# Antibody Fv variants against Enterococcus TdcF

The target is the TdcF protein of Enterococcus: MAIYTDTKIAQGPFLFISGQTPSQDGATPEDPQEQTTIVLKKIEQLLSANQLSWSSVVKMTVFLTDAAYLAAVRTAFTTILAENKPAMSLVIVAGLVAPEFKVEIDAQATLA

The starting Fv, numbered sequentially along each chain, is: VH: QVQLQESGPGLVKPSETLSLTCTVSGFSSKDYFDHWVRQAPGKGLEWLGVIYSSGGTDYNTPFTSRLTISVDTSKNQFSLKLSSVTAADTAVYYCARQEKHAIDHWGQGTLVTVSS VL: EIVLTQSPDFQSVTPKEKVTITCRASQSVFNRLHWYQQKPDQSPKLLIKHASTLESGIPSRFSGSGSGTDFTLTINSLEAEDAATYYCQQNIGWPTTFGQGTKLEIK

A model of the two together, with the target as the first chain:
Amino acid sequence: MAIYTDTKIAQGPFLFISGQTPSQDGATPEDPQEQTTIVLKKIEQLLSANQLSWSSVVKMTVFLTDAAYLAAVRTAFTTILAENKPAMSLVIVAGLVAPEFKVEIDAQATLA
Amino acid sequence: QVQLQESGPGLVKPSETLSLTCTVSGFSSKDYFDHWVRQAPGKGLEWLGVIYSSGGTDYNTPFTSRLTISVDTSKNQFSLKLSSVTAADTAVYYCARQEKHAIDHWGQGTLVTVSS
Amino acid sequence: EIVLTQSPDFQSVTPKEKVTITCRASQSVFNRLHWYQQKPDQSPKLLIKHASTLESGIPSRFSGSGSGTDFTLTINSLEAEDAATYYCQQNIGWPTTFGQGTKLEIK
Repeated sequence: MAIYTDTKIAQGPFLFISGQTPSQDGATPEDPQEQTTIVLKKIEQLLSANQLSWSSVVKMTVFLTDAAYLAAVRTAFTTILAENKPAMSLVIVAGLVAPEFKVEIDAQATLA
Repeated sequence: QVQLQESGPGLVKPSETLSLTCTVSGFSSKDYFDHWVRQAPGKGLEWLGVIYSSGGTDYNTPFTSRLTISVDTSKNQFSLKLSSVTAADTAVYYCARQEKHAIDHWGQGTLVTVSS
Repeated sequence: EIVLTQSPDFQSVTPKEKVTITCRASQSVFNRLHWYQQKPDQSPKLLIKHASTLESGIPSRFSGSGSGTDFTLTINSLEAEDAATYYCQQNIGWPTTFGQGTKLEIK
């Protein structure tokens, strides 16, 4: 089941959320699903601090360091975003800013 | 439809803690914001604070040192505690839910009187 | 804090007339401005969300307009049951704030 939509129409104003890392309280878990859950929970908190929720999200970009993590990422998205499907780019990158980071995600939401 | 009902003591002595509970029933989305709003007799609406379904809180500036909002998900309840009350805290207290853009569900309100 | 100032504070109105109530924000709230109706001894009720979107079940005589800092609630053919106090609320961020209210009475 797809975790994204091909297109999503939105009006501004927009909230831009910087890439969130899987570090929490100075620690990063080994498991890629746990890492993705941390990242998504951080994004959810930023949304809530701006009176938004997952239904407000228009676009996300998902950075992975290995294609083997894709199933874990899909599971975390399904669990946390439920029926909400943003437009999405998911890409494999050579690395993230720390070697233990397996995933980083940014997001764009609408206040409309 | 979501329904909200405030409960708690209607009379509180000065300097004590005002404690109210809101019970939520009916179907609701997973994403919401639960508010406390009060209205002193003859006055307008005053927002007190919010607890998010995601777990955070925000409080109106005058109340940050005295107000705690918490949730008990097993009972579908969220609560307000306002410490060190005075006569100025006498008001009707509303609990309310914002499911998306605006506060779309309100409790009936409960009058709390602060008096000796 | 974003201050919302409503005008007028009070208005005595005749049934069937058009009534307008304004809300001015101290800074832009974009379209994150909502209107509530509170009848005597009742809880507030959401009328209009996002400046202009009528909440389900609200009569079409109610409408809202505006964006940024200047907003208007309109009742296009006042009915006796519309006697109430009306509040605007902004929620561009925390804290959310309410206007001071506009009380409508029927002549």

All structures and binding effects here are computed rather than measured, and they may be mistaken.

Variant 1. The change is D to T at position 58 of the heavy chain (H: and L: mark the binder's heavy and light chains; target residues have no prefix). H:D58, in CDR-H2, makes no stable contact with the target. Per the model, the change probably enhances recognition of TdcF, and this variant becomes the running best. H:T58 makes no stable contact either, so the contacts do not explain the gain.

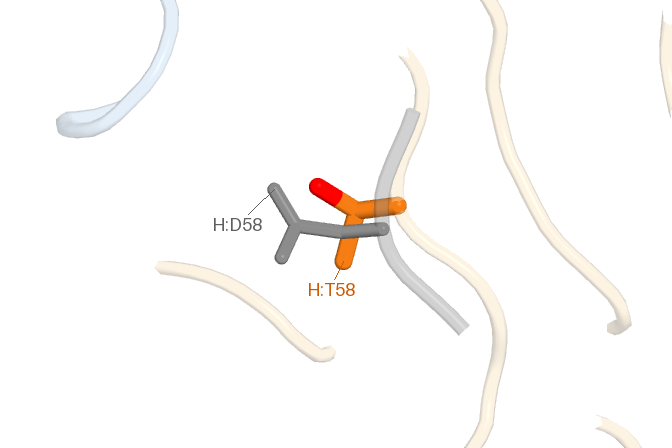
D to T at position H:58, with the old side chain gray and the new one orange; target residues, blue in the close-ups, are too distant to appear here. The close-ups each come from a single predicted structure, whose polar contacts are dashed; some don't hold up in repeat predictions, and the text doesn't count them.

Variant 2. The change is W to F at position 94, in CDR-L3. L:W94 hydrogen-bonds to the backbone of S48 and lies against A49 and Q51. Predicted binding with phenylalanine holds about level, and the running best keeps its tryptophan. L:F94 still rests on A49 and Q51 but has no ring NH to donate the hydrogen bond. This suggests that packing matters more here than the bond.

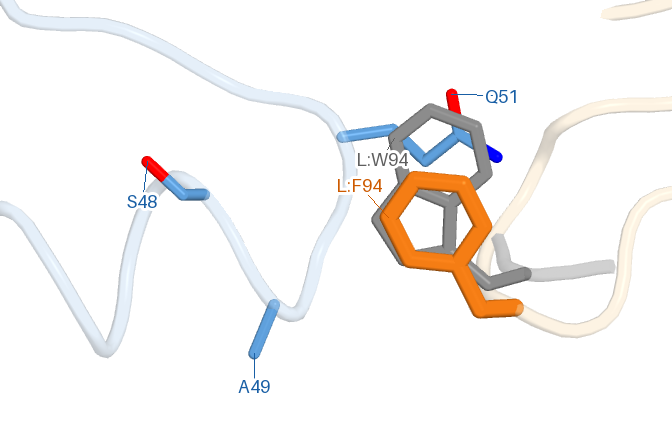
W to F at position L:94, with target residues S48, A49 and Q51.

Variant 3. The change is F to M at position 33, in CDR-H1, where the ring of H:F33 sits against S48 and Q51. The computed call is far worse. The model cannot place this variant on the target with confidence. Methionine is hydrophobic but flexible, and may be a poor substitute for a flat, rigid ring.

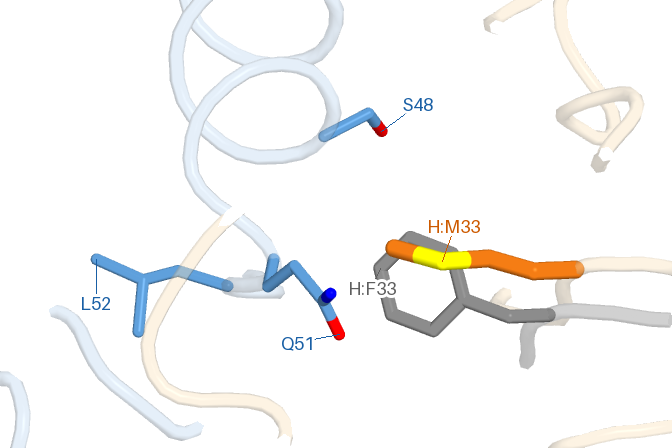
F to M at position H:33, with target residues S48, Q51 and L52.

Variant 4. The change is F to P at position 33, again replacing the H:F33 ring that covers S48 and Q51. Per the model, proline probably impairs recognition severely. No reliable binding arrangement emerges. Proline has less reach than phenylalanine and restricts the backbone, so it may both remove packing and distort the loop.

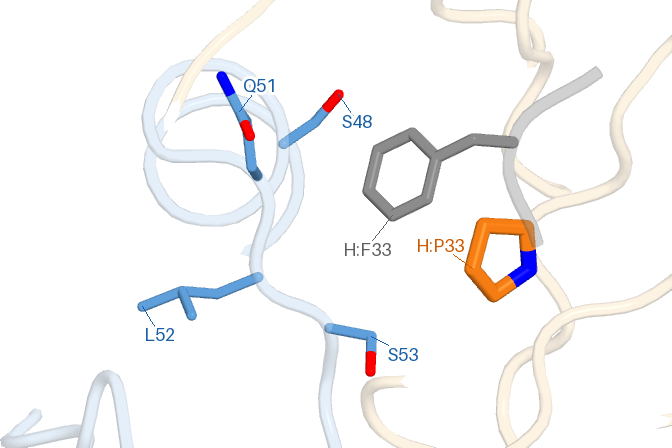
F to P at position H:33, with target residues S48, Q51, L52 and S53.

Variant 5. The change is S to Y at position 54, in CDR-H2. H:S54 lies against E44 on a target helix, hydrogen-bonds to S48, and bonds to Q45 through its own backbone. Predicted binding with tyrosine worsens sharply. The modelled complex is too uncertain to assign contacts. A large ring probably cannot fit where serine approaches the helix so closely.

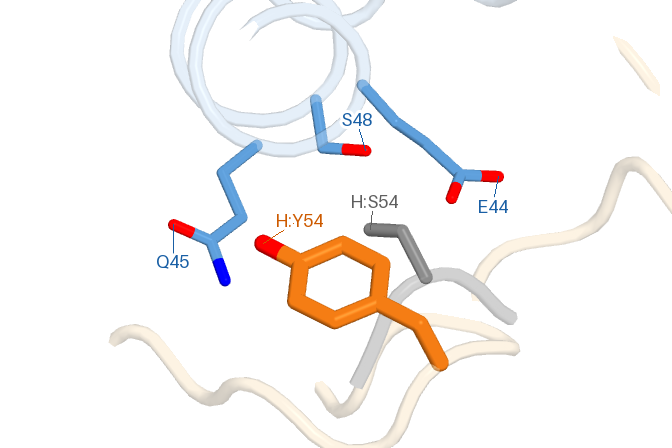
S to Y at position H:54, with target residues E44, Q45 and S48.

Variant 6. The change is D to I at position 31, in CDR-H1. H:D31 touches S53 and W54, and its negative charge lies near that of E44. The model's call is much worse. The variant has no dependable placement, although the change removes an apparent repulsion. A branched, nonpolar side chain may suit this partly polar patch poorly, or aspartate may help shape the loop.

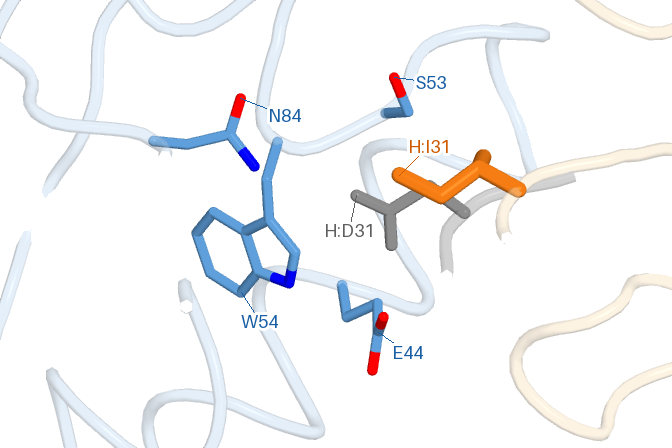
D to I at position H:31, with target residues E44, S53, W54 and N84.

Variant 7. The change is R to W at position 32, in CDR-L1. L:R32 hydrogen-bonds to the backbone of Q51 and L111, both in target loops. Per the model, tryptophan probably weakens recognition greatly. How the variant would sit on TdcF is unresolved. Arginine's guanidinium group can donate hydrogen bonds in several directions, and a rigid indole is unlikely to bridge the loops in the same way.

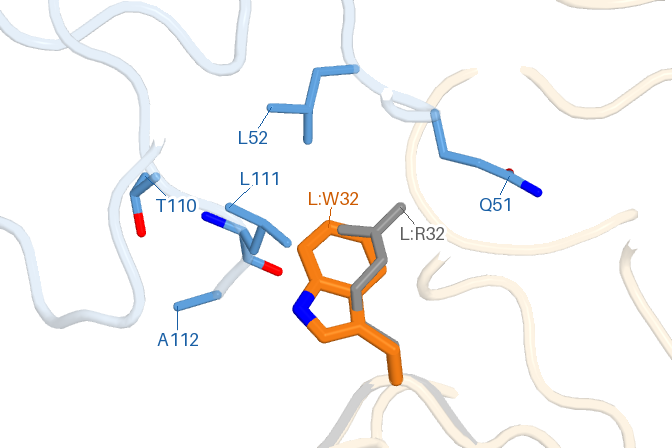
R to W at position L:32, overlaid on the earlier design's pose, with target residues Q51, L52, T110, L111 and A112.

Variant 8. The change is S to N at position 54, where H:S54 contacts E44 and hydrogen-bonds to Q45 and S48. Expected binding with asparagine falls steeply. The model finds no convincing fit. Asparagine can form hydrogen bonds but, like tyrosine, is larger than serine, which suggests that this position needs small size as well as polarity.

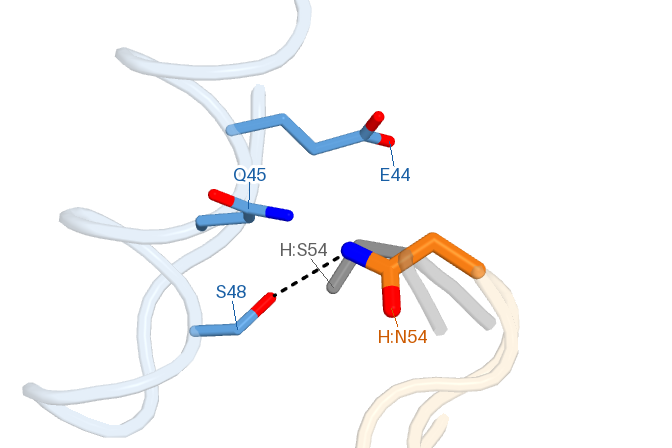
S to N at position H:54, with target residues E44, Q45 and S48.

Variant 9. The change is Y to H at position 52, in CDR-H2, where H:Y52 rests on S48. The predicted call is far worse. The variant's position on the target becomes uncertain. Histidine is also aromatic, but its smaller, more polar ring may cover the helix surface less well.

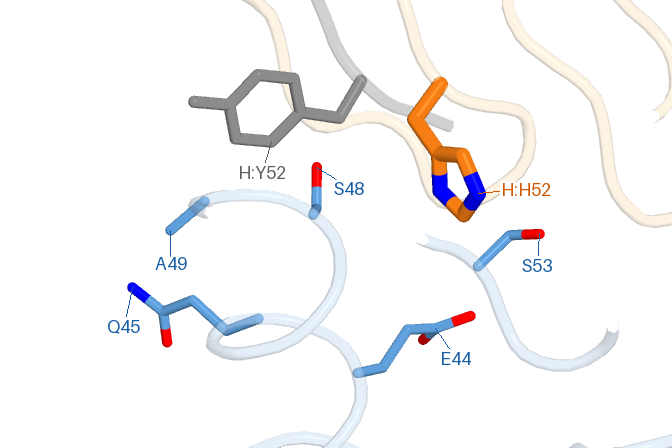
Y to H at position H:52, with target residues E44, Q45, S48, A49 and S53.

Variant 10. The change is F to T at position 33, where H:F33 meets S48 and Q51. Per the model, threonine probably does great harm to recognition. No trustworthy complex results. Together with methionine and proline, this points to a need for a broad aromatic face here.

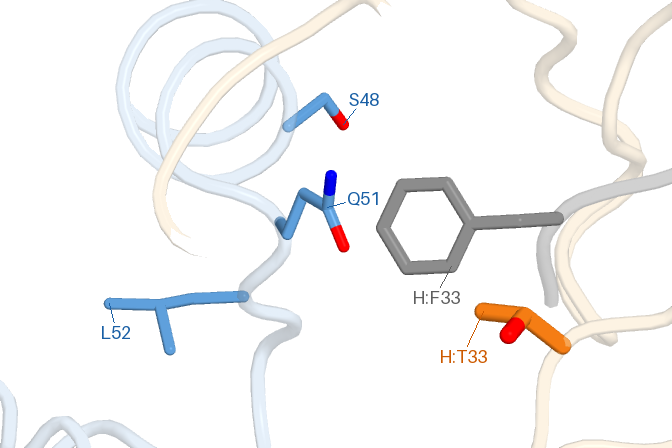
F to T at position H:33, with target residues S48, Q51 and L52.

Variant 11. The change is K to R at position 30, in CDR-H1. H:K30 has no persistent contact with the target. Predicted binding with arginine improves, and the change joins H:T58 in the running best. H:R30 hydrogen-bonds to the backbone of T79, near the end of a helix, and lies against the loop residue A82. The charge is unchanged, so the gain likely comes from the longer reach and flat, donor-rich tip of arginine.

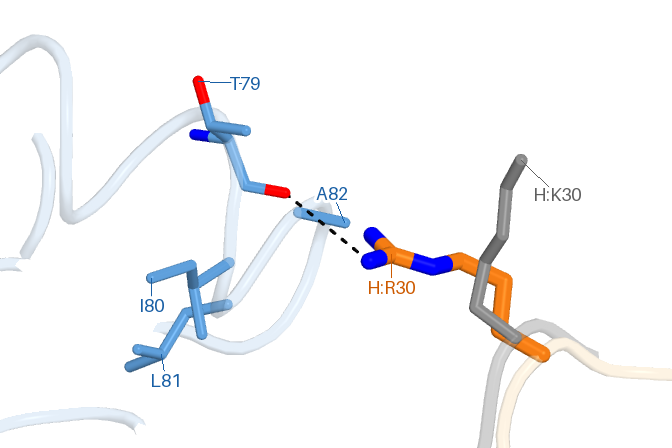
K to R at position H:30, with target residues T79, I80, L81 and A82.

Variant 12. The change is W to L at position 94, where L:W94 covers A49 and Q51 and bonds to the S48 backbone. The computed call is much worse. The model cannot settle on a bound arrangement. Phenylalanine is tolerated without the hydrogen bond, so leucine's likely shortcoming is its lack of a wide, flat ring.

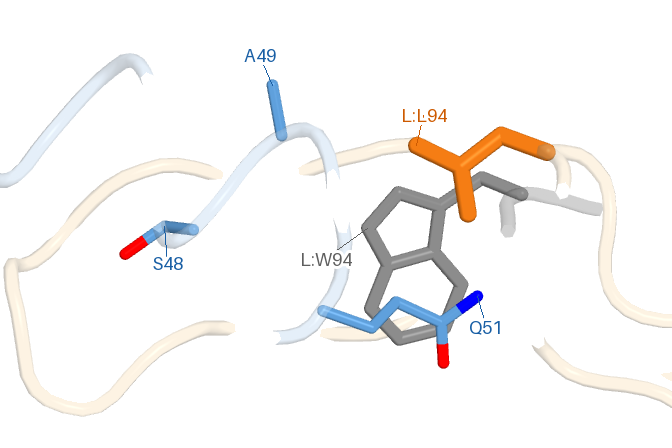
W to L at position L:94, with target residues S48, A49 and Q51.

Variant 13. The change is R to L at position 30, where H:R30 bonds to the T79 backbone and contacts A82. Per the model, leucine probably impairs recognition, and arginine stays. H:L30 only grazes A82, and the hydrogen bond is gone. As with lysine, the comparison suggests that the guanidinium group is what engages this part of the target.

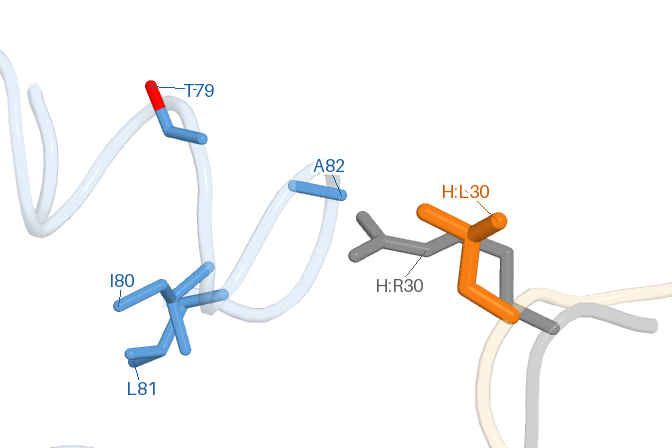
R to L at position H:30, with target residues T79, I80, L81 and A82.

Variant 14. The change is Q to R at position 98, in CDR-H3, where H:Q98 hydrogen-bonds to Q51. Modelled binding with arginine improves greatly, and this variant becomes the running best. H:R98 keeps a hydrogen bond to Q51 and also bonds to its backbone, while L:N91 no longer lies against that residue. The longer side chain seems to hold Q51 more completely, outweighing the lost packing.

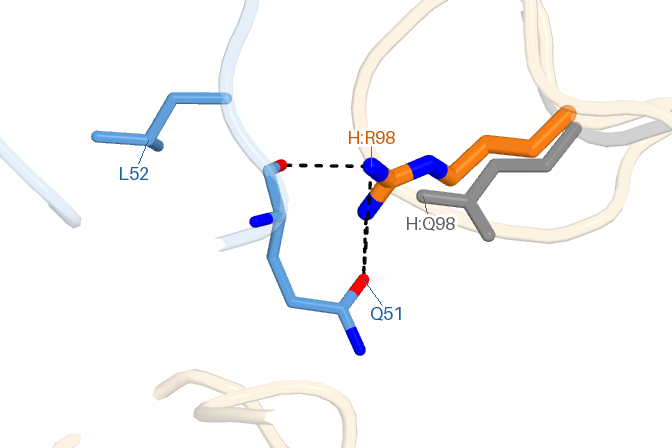
Q to R at position H:98, with target residues Q51 and L52.

Variant 15. The change is Y to R at position 52, where the H:Y52 ring sits on S48. The model's call is far worse. H:R52 still touches S48 and adds a hydrogen bond to it, but H:S54 loses its own bond to S48 and H:F33 loses its packing against Q51. The new bond appears to come at the expense of the neighbouring contacts.

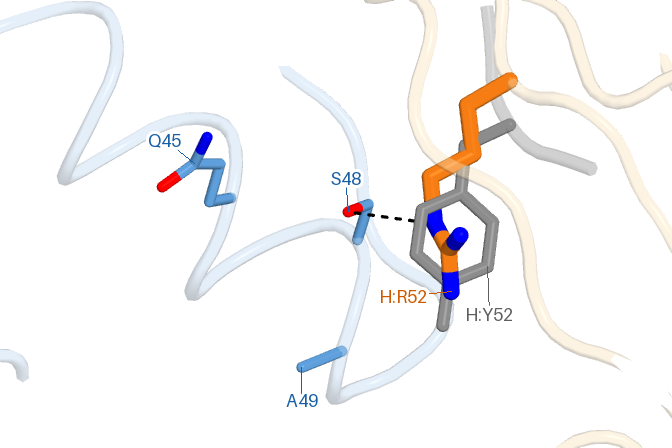
Y to R at position H:52, with target residues Q45, S48 and A49.

Variant 16. The change is G to Y at position 55, in CDR-H2, where H:G55 just brushes Q45. Per the model, tyrosine probably impairs recognition by a wide margin. H:Y55 lies against E44 and hydrogen-bonds to it, while H:D31 is no longer near E44 and gains a bond to the backbone of target S55. However, H:F33 stops packing against Q51, and the bond from H:S54 to S48 disappears. The added bulk may shift the binder, trading central contacts for less useful ones.

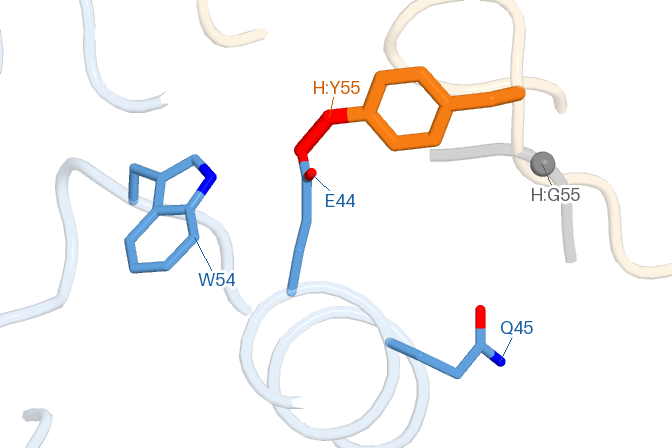
G to Y at position H:55, with target residues E44, Q45 and W54.

Variant 17. The change is R to F at position 98, where H:R98 bonds to the side chain and backbone of Q51. Predicted binding with phenylalanine worsens greatly. H:F98 scarcely reaches Q51, and a new bond from the H:G55 backbone to Q45 does not compensate. Arginine's advantage over glutamine therefore probably lies in hydrogen bonding rather than bulk.

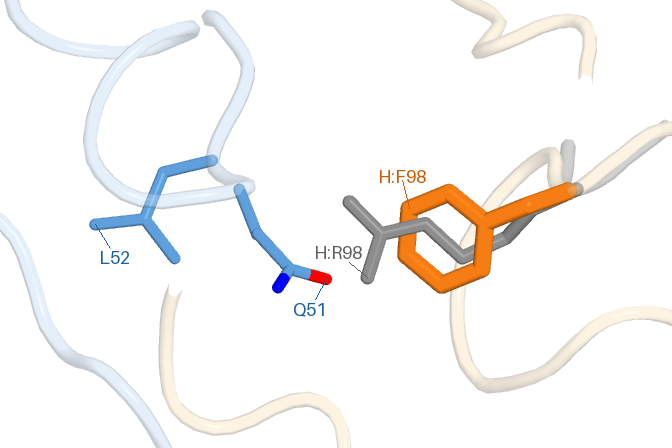
R to F at position H:98, with target residues Q51 and L52.

Variant 18. The change is Y to E at position 52, where H:Y52 lies against S48. The computed call is much worse. H:E52 touches S48 and hydrogen-bonds to it, and L:H50 gains contact with A112, but H:F33 loses its packing against S48 and H:S54 its bond to that residue. Histidine, arginine and glutamate all fare poorly, which suggests that tyrosine's large ring helps keep its neighbours seated.

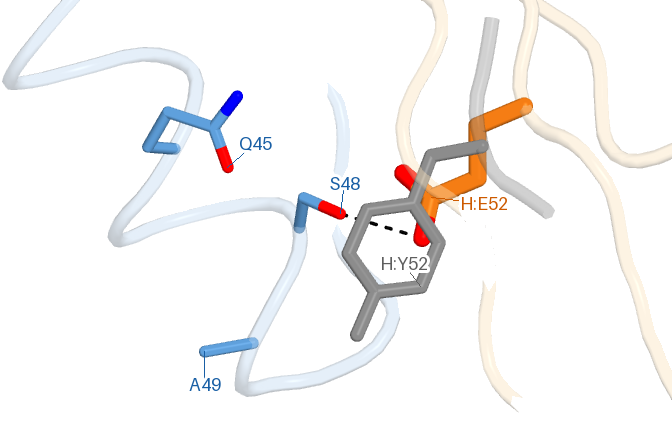
Y to E at position H:52, with target residues Q45, S48 and A49.

The best design overall is variant 14, which is predicted to bind far better than the start and has a confidently modelled interface. Its changes are all in the heavy chain: K to R at position 30, D to T at position 58 and Q to R at position 98.

Its sequence is: VH: QVQLQESGPGLVKPSETLSLTCTVSGFSSRDYFDHWVRQAPGKGLEWLGVIYSSGGTTYNTPFTSRLTISVDTSKNQFSLKLSSVTAADTAVYYCARREKHAIDHWGQGTLVTVSS VL: EIVLTQSPDFQSVTPKEKVTITCRASQSVFNRLHWYQQKPDQSPKLLIKHASTLESGIPSRFSGSGSGTDFTLTINSLEAEDAATYYCQQNIGWPTTFGQGTKLEIK

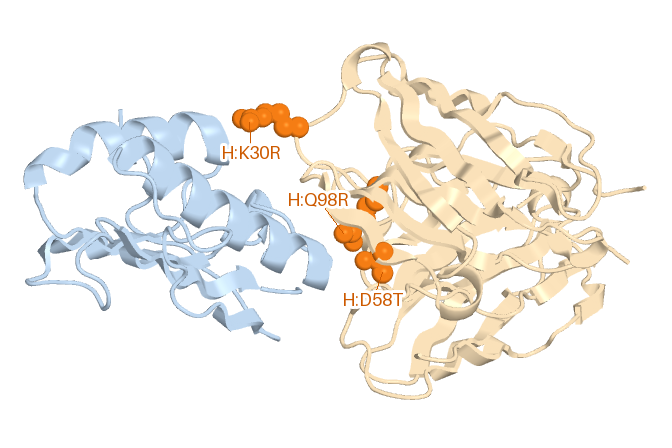
The whole final complex, with the target pale blue, the binder pale orange and the side chains that differ from the start as orange spheres.

The predictions favor a binder centred on target S48 and Q51, covering them with aromatic rings: phenylalanine at H:33, tyrosine at H:52, and tryptophan or phenylalanine at L:94. They favor arginine where the target's backbone is within reach, with H:R98 at Q51, L:R32 at Q51 and L111, and H:R30 at T79. Beside the helix bearing E44 and Q45, they prefer the small H:S54 and H:G55. They also prefer threonine to aspartate at H:58, and aspartate to isoleucine at H:31, for reasons the contacts leave unclear. They disfavor removing or greatly shrinking the rings, replacing the arginines with hydrophobic residues, and adding bulk at H:54 or H:55. A new hydrogen bond is not expected to help if it disturbs the existing contacts with S48 and Q51.